Scientist: The target is an AsnC family transcriptional regulator from Nitrososphaera: MIIVRKVIVLVNTSLGTDGHVAEELRKIEGVKEVYKVRGVYDILVKIEAPDPDKVKEIISSKLRKIDDIRSTITMVVTNDGISALA
The starting nanobody, numbered sequentially, is: QVQLVESGGGLVRTGGSLRLSCAASGSIPDILMYKWYRQAPGLQREWIATIFIAGAIVYASSVEGRFTGSRENEETVYLYLNNLEPEDTAVYYCEVLMMRTGQSYWGQGTQVTVSS

Co-folded model of the target and the binder:
Amino acid sequence: MIIVRKVIVLVNTSLGTDGHVAEELRKIEGVKEVYKVRGVYDILVKIEAPDPDKVKEIISSKLRKIDDIRSTITMVVTNDGISALA
Amino acid sequence: QVQLVESGGGLVRTGGSLRLSCAASGSIPDILMYKWYRQAPGLQREWIATIFIAGAIVYASSVEGRFTGSRENEETVYLYLNNLEPEDTAVYYCEVLMMRTGQSYWGQGTQVTVSS
Repeated sequence: MIIVRKVIVLVNTSLGTDGHVAEELRKIEGVKEVYKVRGVYDILVKIEAPDPDKVKEIISSKLRKIDDIRSTITMVVTNDGISALA
Repeated sequence: QVQLVESGGGLVRTGGSLRLSCAASGSIPDILMYKWYRQAPGLQREWIATIFIAGAIVYASSVEGRFTGSRENEETVYLYLNNLEPEDTAVYYCEVLMMRTGQSYWGQGTQVTVSS
């Protein structure tokens, strides 16, 4: 059985675009949950994929192609907890 | 400063359920997440769940499907422990991590004991 990889991505968006970006994020295969956030980030995304290479592909090839995303921080979920990935 | 208090622990029989709570007080304007850990005697502390203030929840594989986290508000989160087994016996701890500073605070823990 392939162990499912889970990541949390915190996203900042261009002013006024968080609703549109959230809808675009929900269309991406592997994006399971999308939350609007108050504070220093605008959106929190939960991604699940079969392996780490697929997770990286989702982030680099799909998520980051959304024009109004200004920055992201990715946190990887492991058996030992959650940690940031550069 | 932030103070955390865990509660809801106790003695239950195998197959039973408990609700743990973690209550934060003090200056808590920018919480990012709450984390649940447990530590059984002689073992290393084990991460079991993280509850983000935004609402997302992630679990360690060892408890997924049996334990459920929830957030009541920014100051209180819960951990529902279902289908408990003796191996779940441990002190359960809550940690809170602040968004802007990255500083964390820990509670003193609440004991969960599961009898056969």

Colleague: All structures and binding effects here are computed, with no experimental test.

Scientist: The first trial is A54G/M99Q/R100Y. Binder A54 touches target Y35 and L44, M99 touches V40 and Y41, and R100 meets V40.

Colleague: It is predicted to stabilize the complex and becomes the best design so far. Q99 hydrogen-bonds to the target's V40 backbone, Y100 covers G39 and V40, and G54 only grazes Y35 and V37. Binder M33 and I53 gain contacts with M75 and V37, respectively. The hydrogen bond may help, but no mutation is isolated.

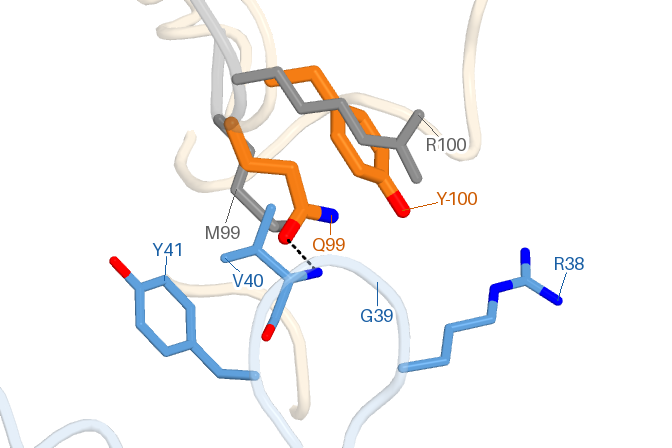
M99Q/R100Y by target R38, G39, V40 and Y41, with old side chains gray, new ones orange and the target blue. Each close-up shows one of several predicted models, with close polar atoms joined by dashes; the discussion ignores those that don't recur across predictions.

Scientist: What about L32G/T50N? Binder L32 now brushes target M75, and T50 rests against I82.

Colleague: That ranks far lower, with no reliable pose. Both mutations plausibly remove nonpolar contact.

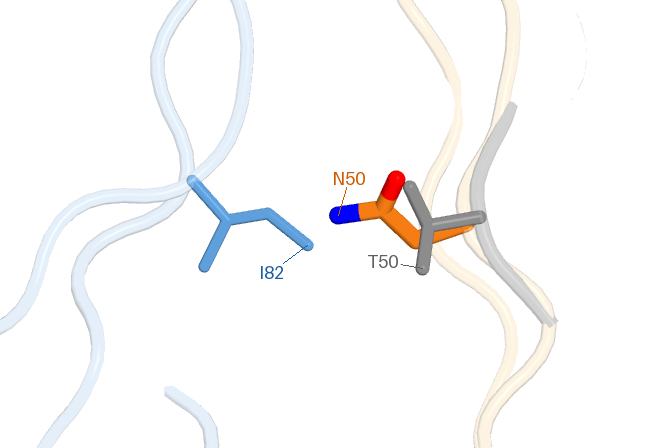
T50N overlaid on the earlier pose, by target I82.

Scientist: And I28T/M98T, where neither binder residue consistently touches the target?

Colleague: It is predicted to be beneficial, so both are kept in the best design so far. Neither threonine makes lasting contact, leaving the gain unexplained.

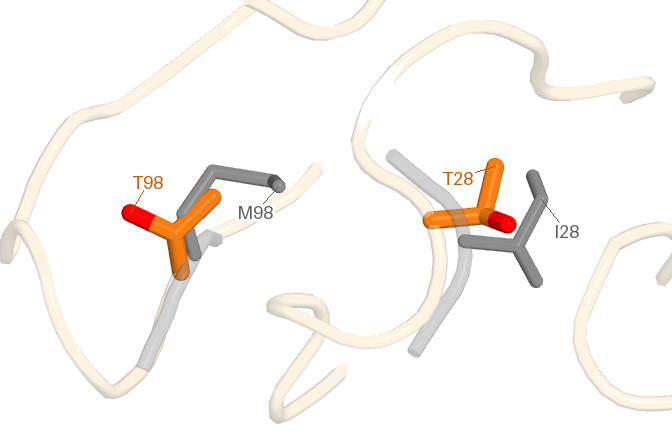
I28T/M98T, with no target residue close enough to draw.

Scientist: Next is L32M/F52L/G54Y. Binder L32 now touches target L10, F52 contacts I8, L44, M75 and I82, and G54 skims Y35 and V37.

Colleague: Binding is predicted to diminish sharply, and the pose is uncertain. Leucine may underfill the ring's hydrophobic site, or tyrosine may crowd its neighbors.

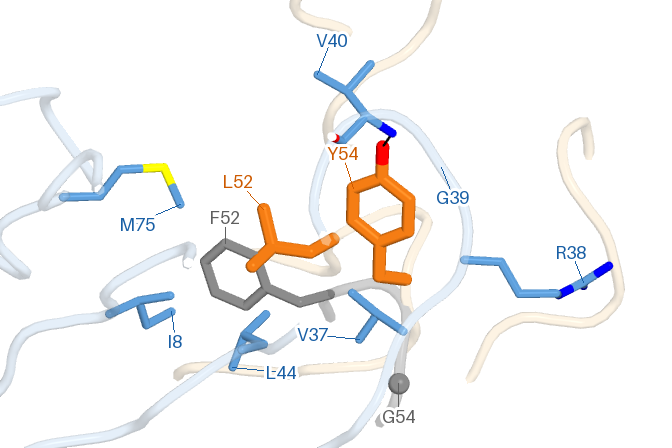
F52L/G54Y near target I8, V37, L44 and M75.

Scientist: How about G54S/I57V? Besides G54's light contacts, binder I57 has a backbone hydrogen bond to target K46.

Colleague: It ranks lower. S54 meets Y35 and the backbone bond survives, but binder I53 loses V37 and V58 loses I82. The CDR2 loop may shift.

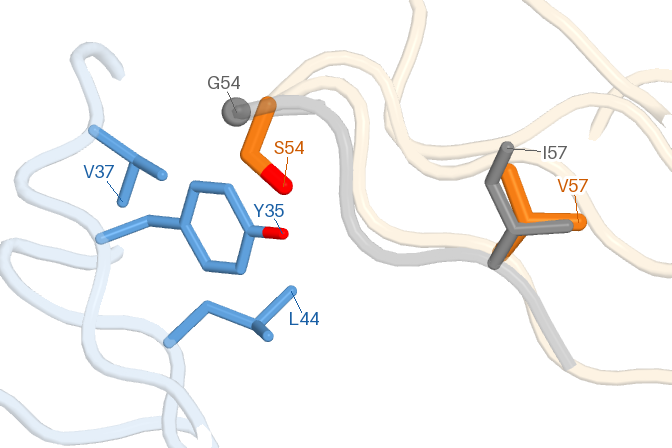
G54S/I57V by target Y35, V37 and L44.

Scientist: Consider I53F/G55V/I57W. Binder I53 touches target V37, G55 grazes Y35, and I57 bonds to K46.

Colleague: Expect a large drop in affinity. F53 reaches L10, V37, Y41 and L44, V55 meets Y35, W57 keeps the bond, and binder A56 gains L44. Yet binder L32 loses L10, and E74 loses a salt bridge to target R38. The added bulk may displace useful contacts.

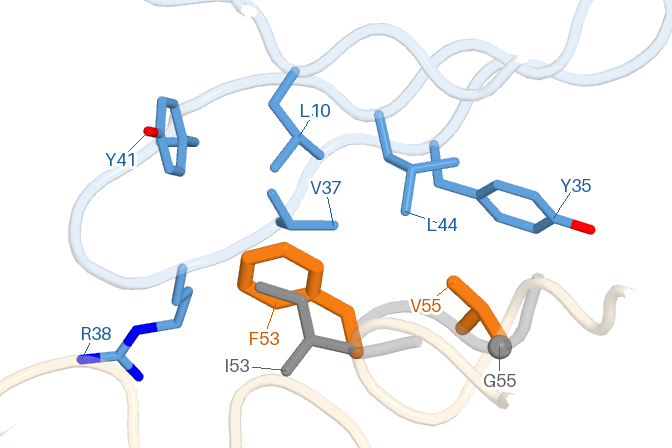
I53F/G55V near target L10, Y35, V37, Y41 and L44.

Scientist: What of T50E/I53F, replacing the binder's contacts with target I82 and V37?

Colleague: It is predicted to be strongly deleterious, with no dependable placement. Burying glutamate against isoleucine could be costly, though F53 also appears in the previous setback.

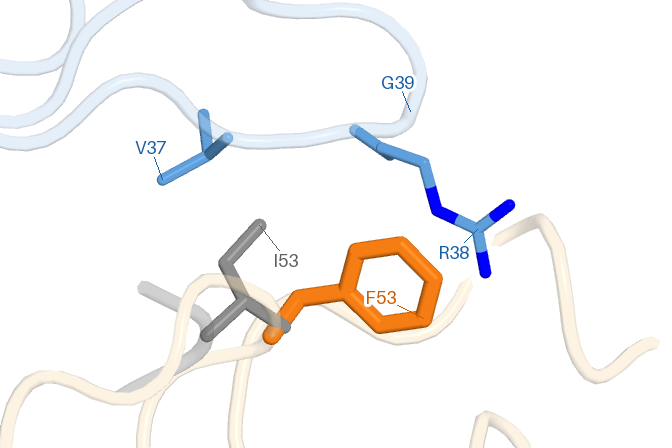
I53F by target V37, R38 and G39.

Scientist: Now M33R/A56Y/V58M. Binder M33 touches target M75, A56 touches Y35, and V58 lies against V77 and I82.

Colleague: This ranks much lower and yields no trustworthy pose. Arginine brings charge to a nonpolar contact, and the other replacements may fit poorly.

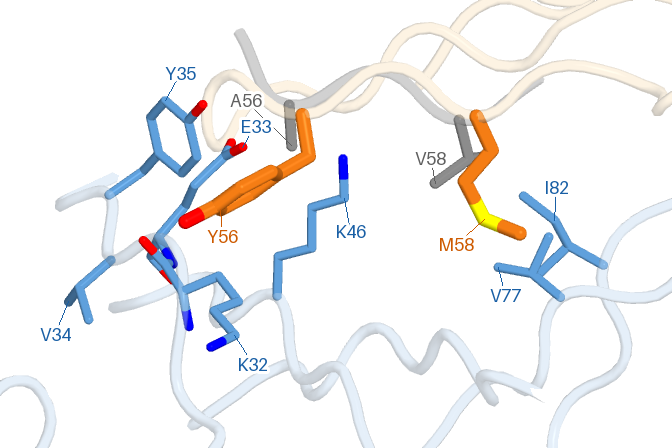
A56Y/V58M overlaid on the earlier pose, near target Y35, V77 and I82.

Scientist: And G54P/A56D/Y100E? Binder G54 and A56 border target Y35, while Y100 covers G39 and V40.

Colleague: The mutations are predicted to destabilize the complex greatly, leaving its arrangement unclear. Proline restricts the backbone, and the acids probably suit these nonpolar contacts badly.

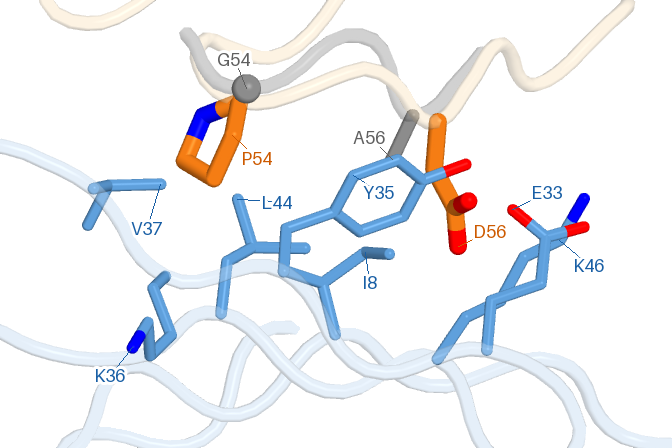
G54P/A56D overlaid on the earlier pose, near target E33, Y35 and V37.

Scientist: Take L32H/M33L/G54S. Binder L32 meets target L10, M33 meets M75, and G54 skims Y35 and V37.

Colleague: It ranks far lower, without a credible pose. Histidine may be too polar beside L10, but the other mutations could contribute.

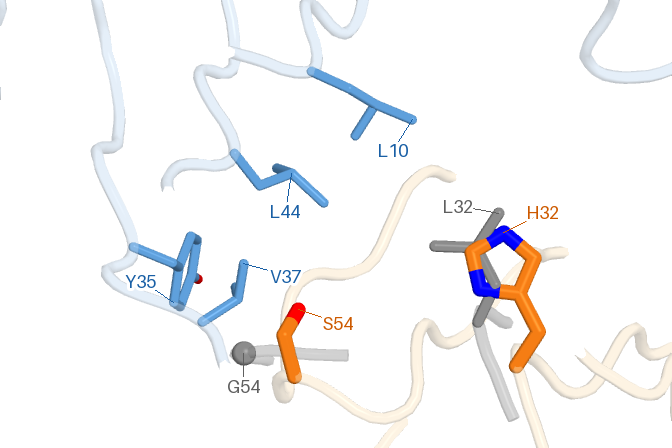
L32H/G54S near target L10, Y35, V37 and L44.

Scientist: What does F52E/G54W do? Binder F52 sits among target I8, L44, M75 and I82, with G54 near V37.

Colleague: It is expected to reduce affinity severely, and no clear pose emerges. Glutamate would put charge in a hydrophobic patch, while tryptophan may lack room.

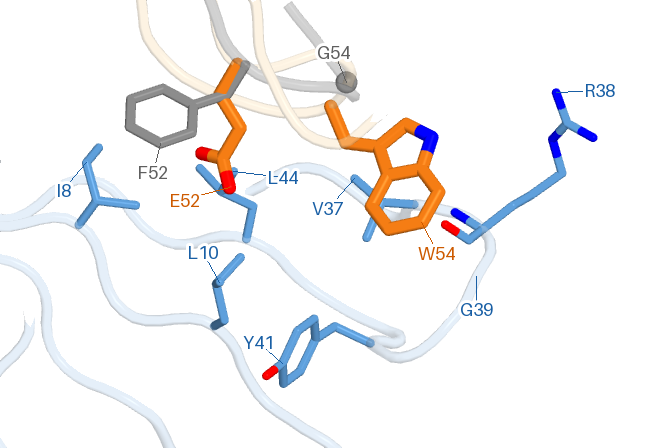
F52E/G54W overlaid on the earlier pose, near target I8, V37 and L44.

Scientist: Then I53L/A56K/Y100Q, at binder positions touching target V37, Y35 and the G39–V40 loop, respectively?

Colleague: Predicted binding diminishes greatly, and the placement is unreliable. Lysine near target K46 might be repelled, and glutamine gives up the aromatic surface.

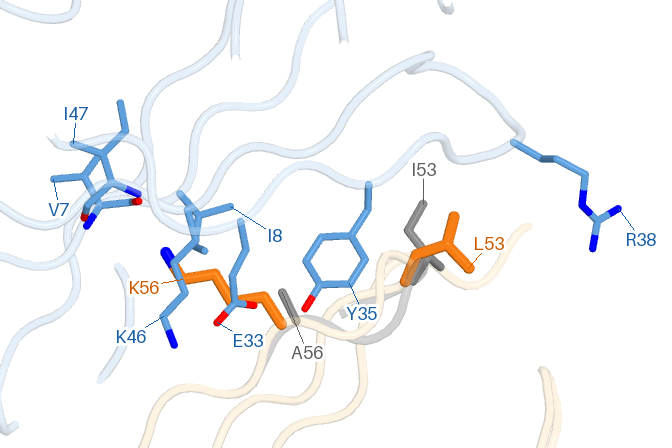
I53L/A56K overlaid on the earlier pose, near target Y35, R38 and K46.

Scientist: How does F52G/I53L/Y100W fare? Binder F52 covers the target's I8 patch, I53 touches V37, and Y100 covers G39 and V40.

Colleague: It ranks far lower, with no settled pose. Removing the ring at 52 would leave a cavity, a likely but unisolated cause.

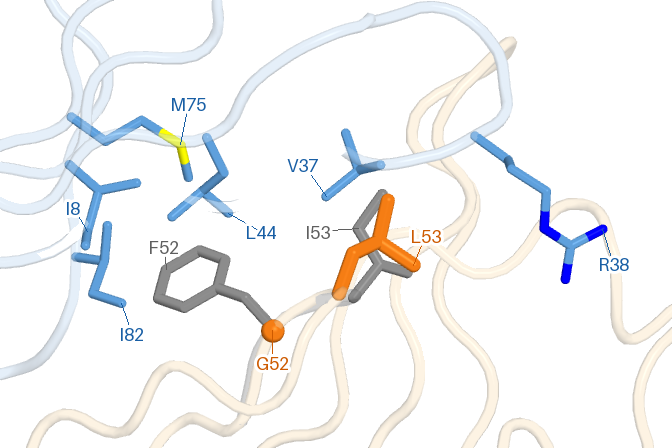
F52G/I53L overlaid on the earlier pose, near target I8, V37, L44 and I82.

Scientist: And G55D/A56T/Y100W? Binder G55 and A56 adjoin target Y35, and Y100 lies over G39 and V40.

Colleague: The combination is predicted to be highly deleterious, and its pose is doubtful. The loop may need glycine's flexibility at 55, though W100 is also shared with the previous trial.

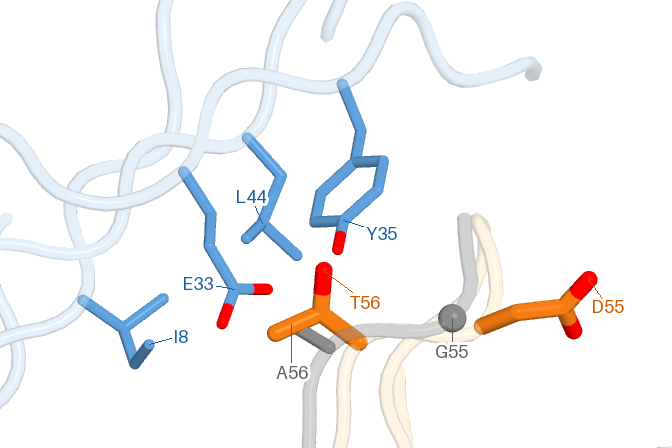
G55D/A56T by target I8, E33, Y35 and L44.

Scientist: Next, F52Q/G54S, changing the binder's ring against target I8 and L44 and its glycine near Y35.

Colleague: Expected affinity falls steeply, with no convincing pose. Glutamine probably replaces hydrophobic packing poorly. Every trial altering F52 ranks much lower, although each carries other mutations.

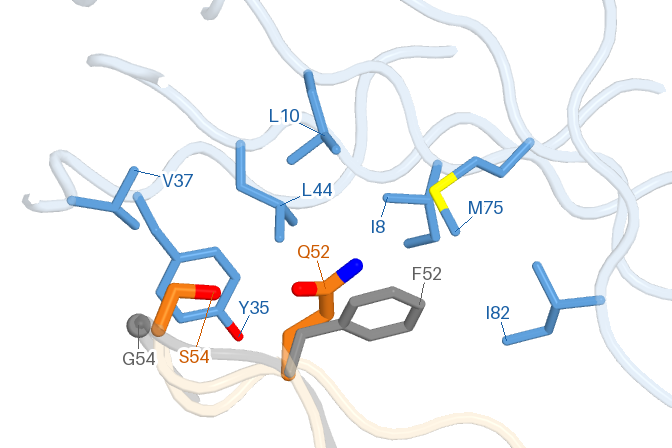
F52Q/G54S overlaid on the earlier pose, near target I8, Y35, L44 and I82.

Scientist: What about G54F/A56R, where both binder residues sit by target Y35?

Colleague: It is predicted to destabilize the complex markedly, leaving the pose unresolved. Position 54 may be cramped, and arginine would bring positive charge near target K46.

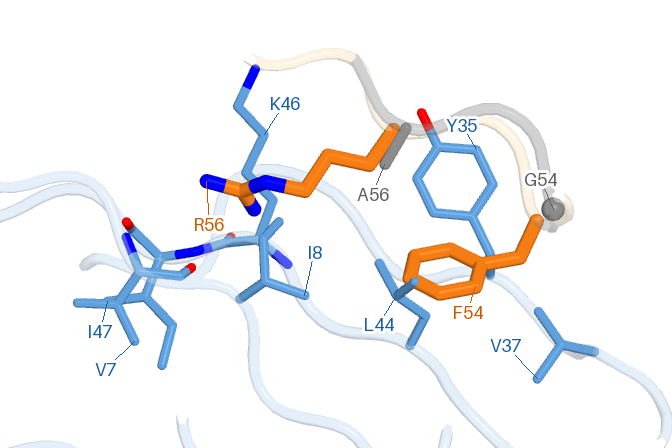
G54F/A56R overlaid on the earlier pose, near target Y35, V37 and K46.

Scientist: Consider T50S/G55M/Y100N. Binder T50 contacts target I82, G55 grazes Y35, and Y100 covers G39 and V40.

Colleague: It ranks much lower. M55 meets Y35, but S50 only brushes I82, N100 keeps just V40, and binder E74 loses its salt bridge to R38. The smaller side chains probably give up useful packing.

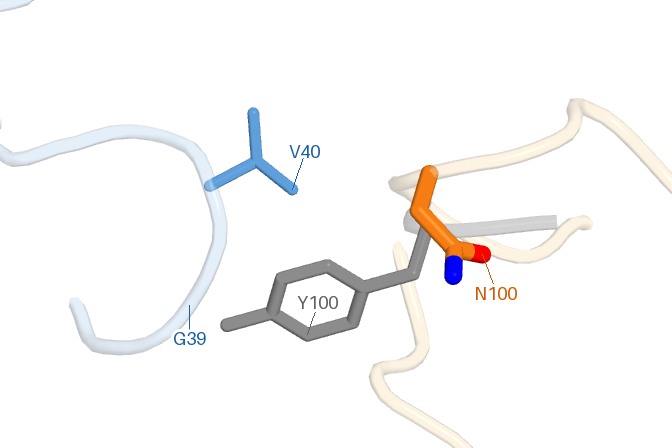
Y100N by target G39 and V40.

Scientist: And L32F/A56L/G102R? Binder L32 touches target L10, A56 touches Y35, and G102 has no lasting contact.

Colleague: This is predicted to boost binding, and all three mutations are kept. F32 spans L10, Y41 and L44, and L56 reaches I8, Y35 and L44, while R102 makes no consistent contact. Binder M33 loses M75 and I57 loses its bond to K46, but broader hydrophobic coverage plausibly outweighs that.

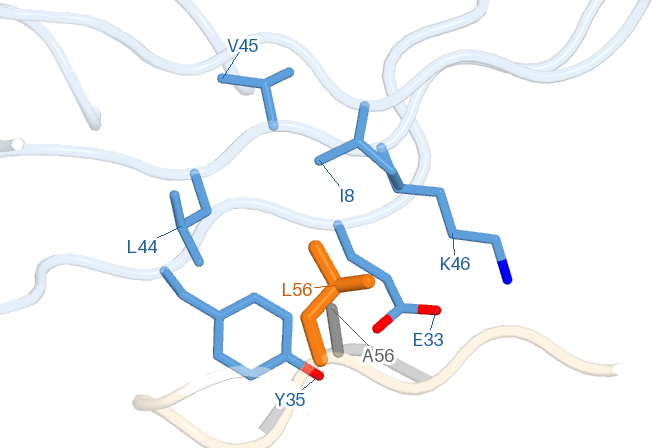
A56L by target I8, E33, Y35, L44, V45 and K46.

Scientist: Which design is best overall?

Colleague: That one, carrying I28T/L32F/A54G/A56L/M98T/M99Q/R100Y/G102R. It ranks far higher than the start, with a confidently predicted interface: QVQLVESGGGLVRTGGSLRLSCAASGSTPDIFMYKWYRQAPGLQREWIATIFIGGLIVYASSVEGRFTGSRENEETVYLYLNNLEPEDTAVYYCEVLTQYTRQSYWGQGTQVTVSS

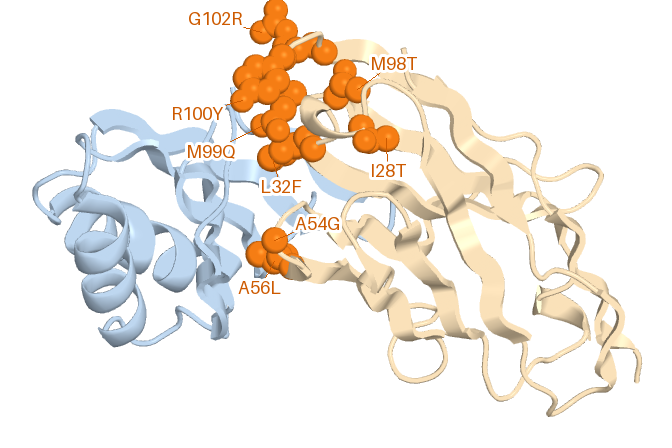
The final complex, with the target pale blue, the binder pale orange and changed side chains as orange spheres.

Scientist: What does this target want from a binder?

Colleague: The predictions favor hydrophobic coverage of its strands. Aromatic binder F32 and F52 and aliphatic L56 converge on target L44 and between them cover I8, L10 and Y35. Binder I53 meets V37, while T50, V58 and framework W47 surround I82.

Around that core, they favor binder Q99 bonding to the target's V40 backbone, Y100 covering G39 and V40, S61 hydrogen-bonding to N79, and E64 pairing with K6.

They disfavor losing the ring at binder 52, replacing the glycines at 54 and 55, and putting charged or polar groups at 32, 52 or 56. Because mutations always come in groups here, these preferences remain inferences.